# Editing an antibody Fv against a bacterial DUF4240 protein

The target is a bacterial DUF4240 domain-containing protein: MDEATFWYLLAQAIELTEEKLEQKQVAEFQDLELANLKKLLSKLGEDELVGFQEIVDYLMDQAYTWPLWGAGYLIRGGLSDDEFTYFRAGLIMRGKEVYEGALSEPDSLADVPEILPCEDFLYLACETYEERSGDGAIYERYRETINLEPAGEPFDEDDETHLRETYPRLWDLYSQE

The starting Fv, numbered sequentially along each chain: VH: EVQLVESGGGLVQPGGSLRLSCAASGFKLKRYDIHWVRQAPGKGLEWVASIDSANKRTSYADSVKGRFTISADTSKNTAYLQMNSLRAEDTAVYYCARRYDKIFLYWGQGTLVTVSS VL: DIQMTQSPSSLSASVGDRVTITCRASQSISIFLAWYQQKPGKAPKLLIYSASRLLSGVPSRFSGSRSGTDFTLTISSLQPEDFATYYCQQNVGGPFTFGQGTKVEIK

Predicted complex (target, then binder):
């Protein structure tokens, strides 16, 4: 599976969800989007599910950056490393434009409804594979790496001047001093 | 270099209290979950408590709920375990650990707590 | 709570032996199981995460596998530094329960 096909499947899940819900209904939208995406994945073969999971892992690694963590910190009112993992999963579910915009300009997340954590997305292809094949072989067919350090320049939670200057729109929207 | 150093262990009478410290270095405590895991002499590992300082969330094992309180002082980069109403079965080496992606990758050396009359 | 039943509680083996340790979860935990090694007086050390993934720097003689709720740690050819106690741990969610441990002793 190539990345273009991956994003197409995400866009289809979003479009199906938009038939019933608005994106500002963030929790309900995400739940239904996840269900719609699972239905789309259920139609894929084993090699395609492995390819989907490989792209998920790649996008998660690309999003492991200090600038994005700082934005997520402001949006969520605090964000540990474990919760940043689930935040990045929720970000991917918002589609290609939101994802790429956030990586290049994290303050652009001020333009979309709050990003919510979505741990279940990380396991969706593997669970779909296991339900269909009756085994867990997919976990052996793709590579997974542990990244110990985010890319880019660290943010400082205690430096409010830096946070306000780096994320002016997110600061105005989410900061409650 | 990530390091965790526990302190505050010792001998205490049943019903007594003790406070353990976990001093963190090489990372900001407010960015990572800190866990306490204990091991009774000659026994296995038991998860005790966790704190997510970023979101001000705590969690406890049933065996210690209502008696133990986990906390953190992010200005000192230190987590604490306040242990009250101590019992003989609380006798253990207490480790603090930093969790990463559902695994306990970094551990301290442990501090021994002995509850005995 | 998810209970982890580990077996055997101890075993004696010689250098070069193949060693197998099993762990059973009381309910589905998918792949969310870790294996730790602990030597006397030391903190546990992570070996395997996600049931079968070796942590970087862990020797390839260690392997993990899963069949449903049954998990296995295998040491293909036991070395002198492998004499230790081994623990499984489910990491689906808190409380993060451990198996009771398996002590591997030199024969």

All structures and outcomes here are predicted rather than measured, and real binding may differ.

## 1. Heavy-chain Tyr100

Problem: What does changing heavy-chain tyrosine 100 to histidine do?

Solution: Computed binding goes up sharply, and this variant becomes the reference. In CDR-H3, tyrosine lies against target Asp81 and Ile146. Histidine instead hydrogen-bonds to Asp81 and rests on Tyr64, keeping a bond to the target's Asn147 backbone. A smaller, polar ring probably suits this spot beside an acid.

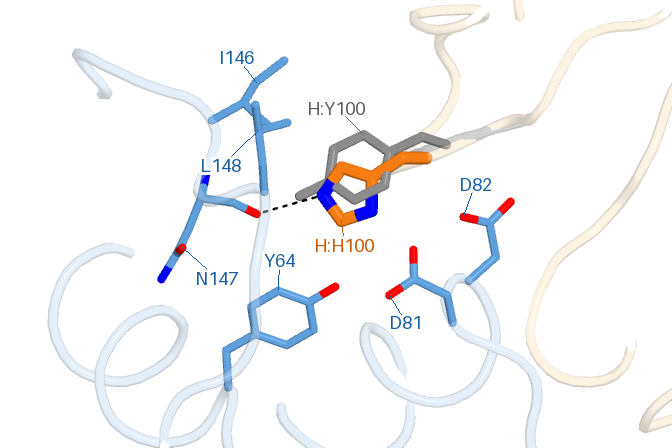
Heavy-chain tyrosine 100 (gray) to histidine (orange), with target Tyr64, Asp81, Ile146 and Asn147 in blue. Here and below, any dashes link polar atoms that lie close in one sampled model; a bond that most other predictions lack is treated as absent in the text.

## 2. Heavy-chain Lys30

Problem: How does heavy-chain lysine 30 to tryptophan fare?

Solution: It ranks worse and is dropped. The new CDR-H1 ring reaches target Tyr73 and Phe155 and hydrogen-bonds to Glu157, but lysine's salt bridge to Asp158 goes, as does heavy-chain Lys28's to target Glu157. Charge pairing seems more valuable than bulk along this acidic loop.

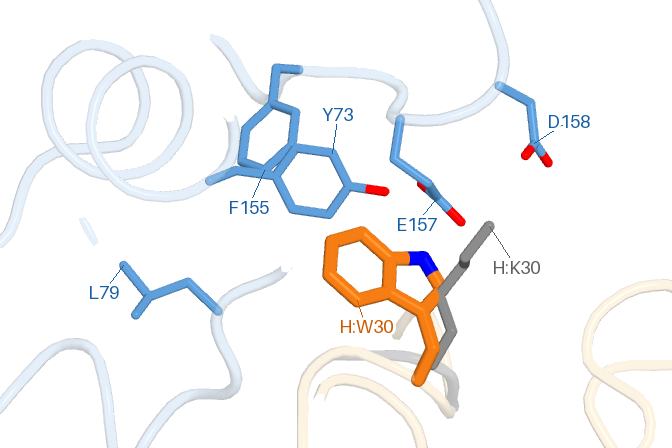
Heavy-chain lysine 30 to tryptophan, with target Tyr73, Phe155, Glu157 and Asp158.

## 3. Light-chain Gly93

Problem: What follows from light-chain glycine 93 to aspartate?

Solution: The ranking is about the same, so the reference stays. Neither residue makes lasting contact with the target from this CDR-L3 position.

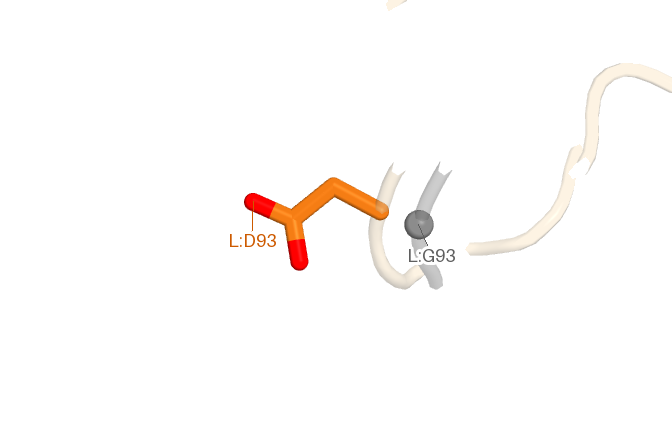
Light-chain glycine 93 to aspartate, with no target residue near enough to show.

## 4. Heavy-chain Asn55

Problem: How does heavy-chain asparagine 55 to glycine compare?

Solution: Predicted affinity is lower, and asparagine stays. Glycine forfeits a hydrogen bond to the target's Gly78 backbone, while neighbours in CDR-H2 lose contacts with target Leu79 and Ser80. Its flexibility may loosen the loop.

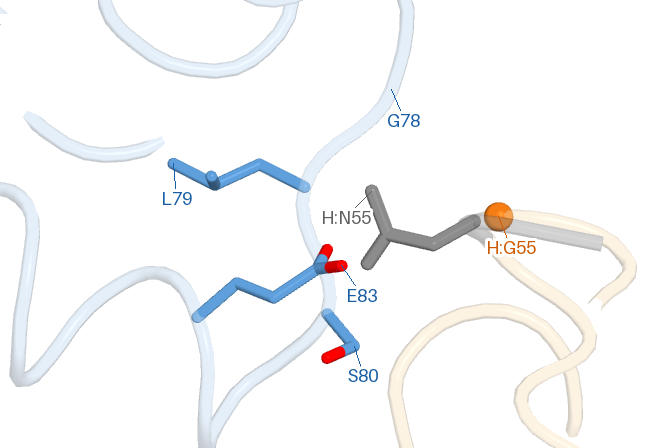
Heavy-chain asparagine 55 to glycine, with target Gly78, Leu79 and Ser80.

## 5. Heavy-chain Leu105

Problem: What is the effect of heavy-chain leucine 105 to arginine?

Solution: Computed binding goes down steeply, so the edit is discarded. This CDR-H3 leucine nestles against target Leu148, whereas arginine finds no stable partner. Heavy-chain Tyr32 and His100 also lose aromatic contacts. A charge likely fits this nonpolar site poorly.

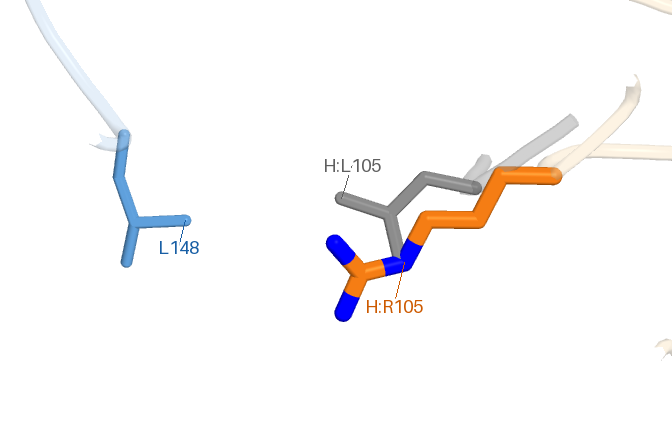
Heavy-chain leucine 105 to arginine, with target Leu148.

## 6. Four light-chain positions

Problem: What happens with light-chain isoleucine 31 to valine, tyrosine 49 to valine, arginine 53 to phenylalanine and leucine 55 to alanine?

Solution: The variant ranks worse and is set aside. Both valines preserve the existing packing, while alanine loses a marginal contact. In CDR-L2, phenylalanine leans on target Arg143 and Glu144 but cannot replace arginine's hydrogen bonds to the Tyr139 and Tyr142 backbone. That loss is a plausible cause, though it is not isolated.

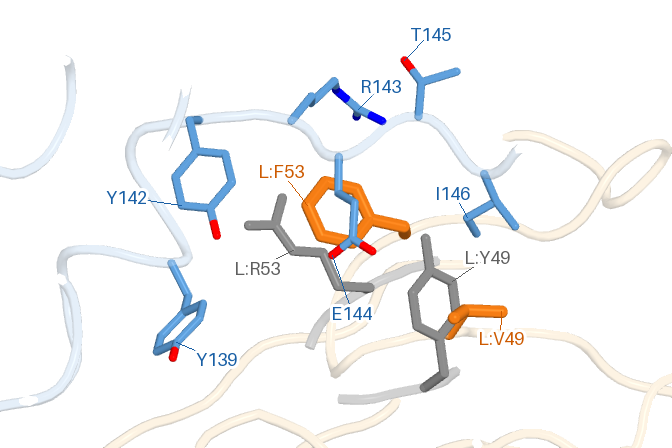
Light-chain arginine 53 to phenylalanine and tyrosine 49 to valine, with target Tyr139, Tyr142, Glu144 and Ile146.

## 7. Heavy-chain loops and light-chain Tyr49

Problem: How do heavy-chain aspartate 52 to serine, aspartate 101 to lysine and isoleucine 103 to valine fare with light-chain tyrosine 49 to serine?

Solution: Predicted affinity is much lower, and none is kept. Heavy-chain Val103 and light-chain Ser49 only graze target Ile146, which their larger predecessors pressed against, although the new lysine now reaches it. Heavy-chain position 52 also loses its hydrogen bond to target Ser80. Thinner packing may contribute, but the edits cannot be separated.

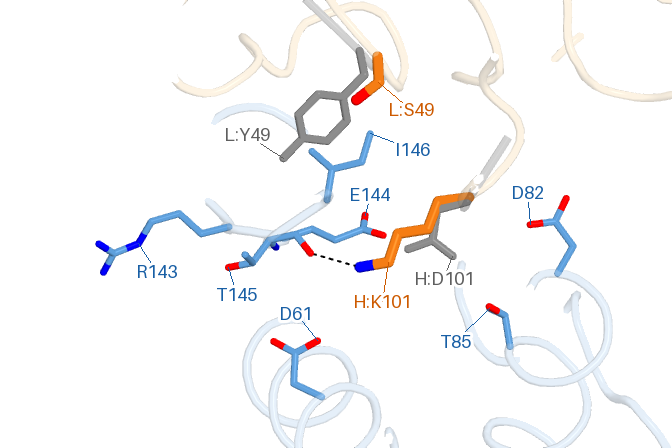
Heavy-chain aspartate 101 to lysine and light-chain tyrosine 49 to serine, with target Asp82, Thr85 and Ile146.

## 8. Heavy-chain Ile103

Problem: Where does heavy-chain isoleucine 103 to threonine rank?

Solution: It ranks far worse, leaving the reference in place. The smaller, polar residue loses hold of target Ile146, and its CDR-H3 neighbours lose hydrogen bonds to target Asn147 and Thr85. Isoleucine's hydrophobic contact may help seat the whole loop.

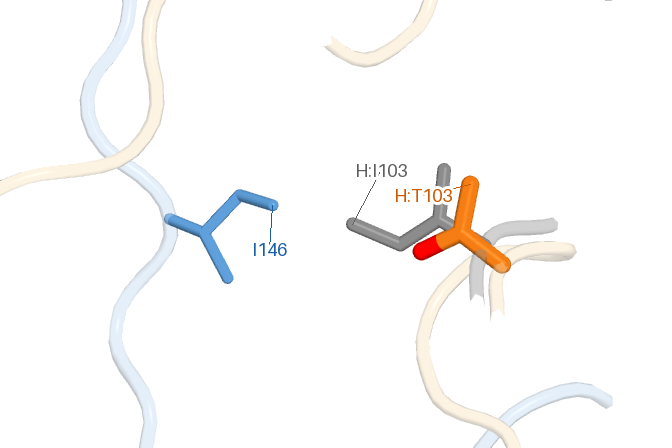
Heavy-chain isoleucine 103 to threonine, with target Ile146.

## 9. Heavy-chain Arg31

Problem: What does heavy-chain arginine 31 to leucine do?

Solution: Predicted affinity is higher, making this the new reference. This CDR-H1 position gives up a salt bridge to target Glu157 and a hydrogen bond to the Phe155 backbone. Leucine keeps the packing against target Trp66 and Trp69 and the backbone bond to Asp81, and adds Tyr73. This aromatic cluster appears to welcome leucine's branched hydrocarbon.

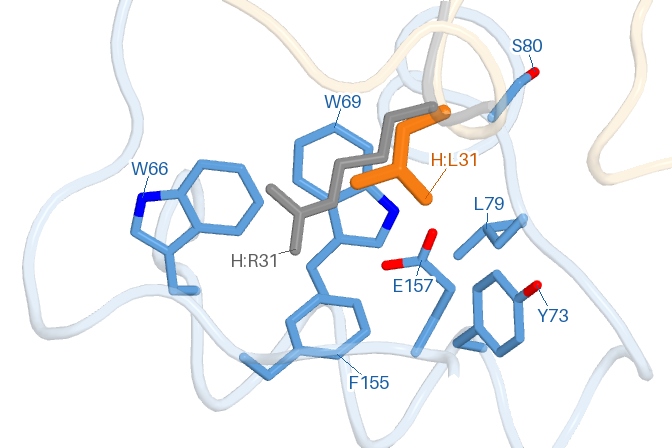
Heavy-chain arginine 31 to leucine, with target Trp66, Trp69, Tyr73 and Glu157.

## 10. Four positions across both chains

Problem: What results from heavy-chain aspartate 52 to threonine, leucine 105 to phenylalanine and tyrosine 106 to arginine, plus light-chain tyrosine 49 to histidine?

Solution: Computed binding goes far down, and all four are dropped. Phenylalanine and histidine maintain contact with target Leu148 and Ile146, and arginine pairs with Glu149. However, heavy-chain positions 52 and 55 lose their hydrogen bonds around target Gly78 and Ser80. Disturbing CDR-H2 may be the cost, but no single edit can be blamed.

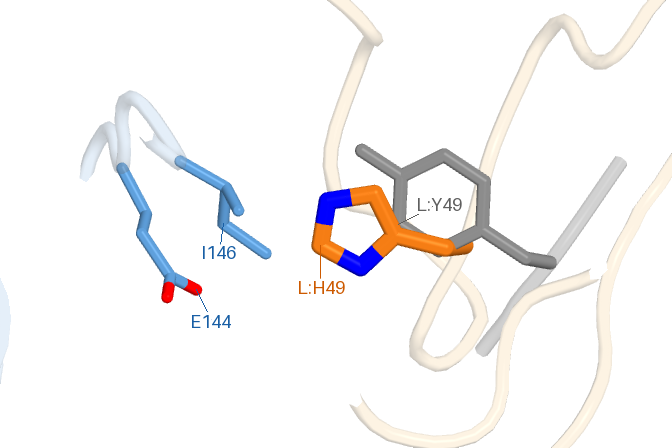
Light-chain tyrosine 49 to histidine, with target Glu144 and Ile146.

## 11. Heavy-chain Leu31

Problem: How does heavy-chain leucine 31 to proline compare?

Solution: The variant ranks much worse, so leucine stays. Proline still meets target Trp66 and Trp69 but misses Tyr73, and heavy-chain Lys28 loses its salt bridges to target Asp156 and Glu157. The short, rigid ring may reshape CDR-H1 in ways that new polar contacts elsewhere cannot offset.

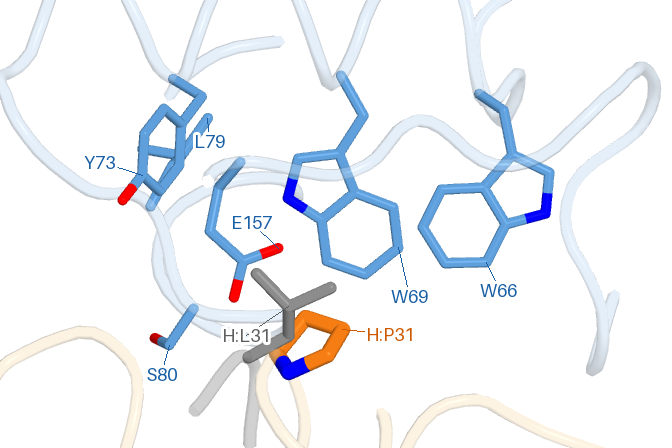
Heavy-chain leucine 31 to proline, with target Trp66, Trp69 and Tyr73.

## 12. Heavy-chain Asp101

Problem: What follows from heavy-chain aspartate 101 to asparagine?

Solution: Predicted affinity is essentially unchanged, and aspartate remains. Asparagine keeps this CDR-H3 position's backbone bond to target Asp82 and removes the like-charge encounter with it, but loses a hydrogen bond to Thr85. The effects may cancel.

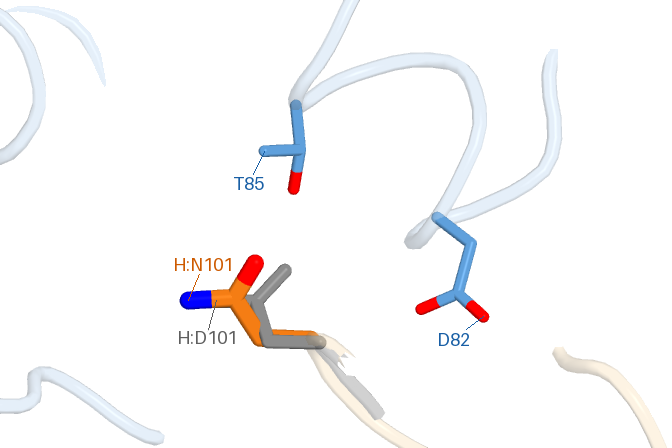
Heavy-chain aspartate 101 to asparagine, with target Asp82 and Thr85.

## 13. Heavy-chain loops and light-chain Ser52

Problem: What happens with heavy-chain alanine 54 to leucine, arginine 99 to lysine and leucine 105 to proline, plus light-chain serine 52 to alanine?

Solution: Computed binding goes up, and all four enter the reference. In CDR-H2, leucine extends alanine's contact with target Leu79 and Ser80 to Tyr73 and Gly78, though neighbouring hydrogen bonds are lost. Lysine retains the salt bridge to target Asp82, proline stays against Leu148, and the light-chain alanine gains contact with target Tyr139. Broader nonpolar packing is a likely explanation, but credit belongs to the set.

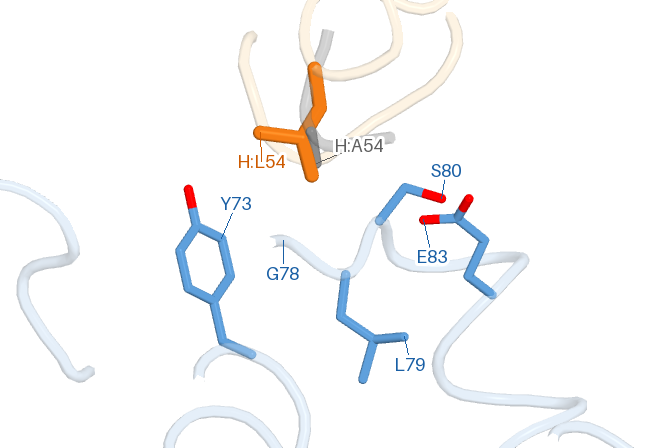
Heavy-chain alanine 54 to leucine, with target Tyr73, Gly78, Leu79 and Ser80.

## 14. Heavy-chain Tyr106

Problem: Where does heavy-chain tyrosine 106 to leucine rank?

Solution: It ranks about level and is not adopted. This CDR-H3 position loses its packing against target Leu148 and its hydrogen bond to Glu149, suggesting that both contribute little.

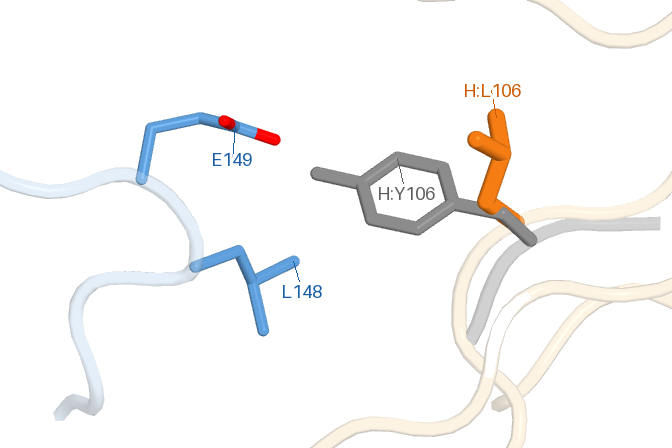
Heavy-chain tyrosine 106 to leucine, with target Leu148 and Glu149.

## 15. CDR-H3 and light-chain loops

Problem: How do heavy-chain lysine 99 to glutamine and tyrosine 106 to aspartate fare with light-chain isoleucine 31 to tyrosine and leucine 55 to alanine?

Solution: Computed binding holds roughly steady, and the reference stands. Glutamine replaces the salt bridge to target Asp82 with a hydrogen bond, while aspartate and alanine fall out of contact. The new CDR-L1 tyrosine spreads from target Tyr139 to Cys126 and Gly136. Gains may balance losses, or each may be minor.

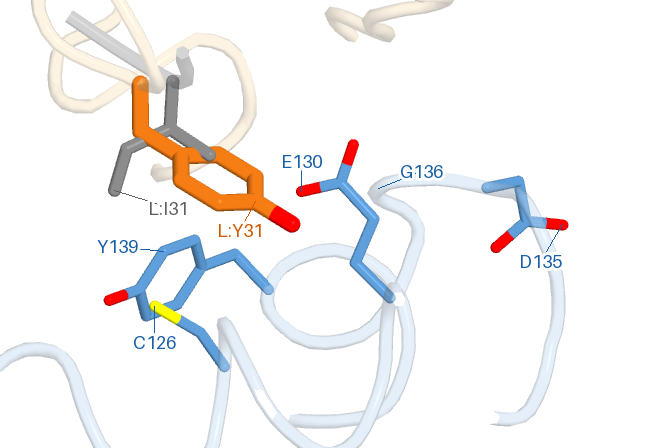
Light-chain isoleucine 31 to tyrosine, with target Cys126, Gly136 and Tyr139.

## 16. Light-chain Ser50

Problem: What is the effect of light-chain serine 50 to proline?

Solution: The ranking hardly moves, so serine stays. Proline turns a glancing CDR-L2 contact with target Tyr139 into closer packing. The contacts do not explain why this brings no gain.

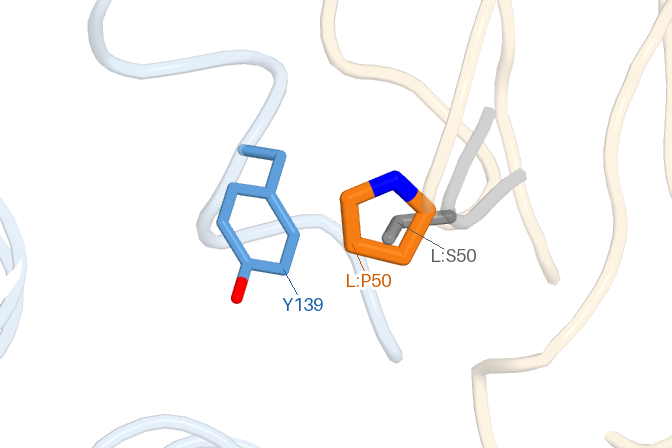
Light-chain serine 50 to proline, with target Tyr139.

## What the predictions favor

Variant 13, which includes the edits from variants 1 and 9, is the best overall. It ranks far better than the start, with a confidently predicted interface.

Its sequence: VH: EVQLVESGGGLVQPGGSLRLSCAASGFKLKLYDIHWVRQAPGKGLEWVASIDSLNKRTSYADSVKGRFTISADTSKNTAYLQMNSLRAEDTAVYYCARKHDKIFPYWGQGTLVTVSS VL: DIQMTQSPSSLSASVGDRVTITCRASQSISIFLAWYQQKPGKAPKLLIYSAARLLSGVPSRFSGSRSGTDFTLTISSLQPEDFATYYCQQNVGGPFTFGQGTKVEIK

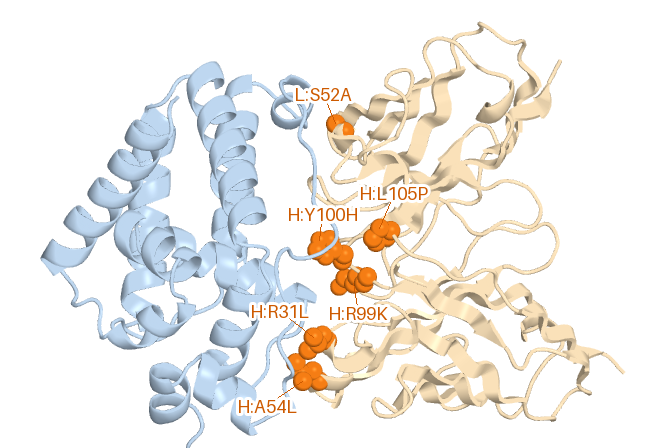
The final complex, with the target pale blue, the binder pale orange and side chains that differ from the start as orange spheres.

On the heavy chain, the predictions favor histidine at 100 beside target Asp81 and leucine at 31 against target Trp66, Trp69 and Tyr73. They also favor nonpolar partners for target Ile146 and Leu148: heavy-chain Ile103, and leucine or proline at 105. Heavy-chain Leu54 and light-chain Ala52 add packing, though they and the proline are supported only as part of a group.

Around these contacts, the predictions favor heavy-chain Lys28 and Lys30 facing the target's acidic Asp156 to Asp158 loop, and hydrogen-bonding side chains at heavy-chain 55 and probably light-chain 53. The heavy-chain choices to avoid are tryptophan at 30, glycine at 55 and, above all, proline at 31, threonine at 103 and arginine at 105.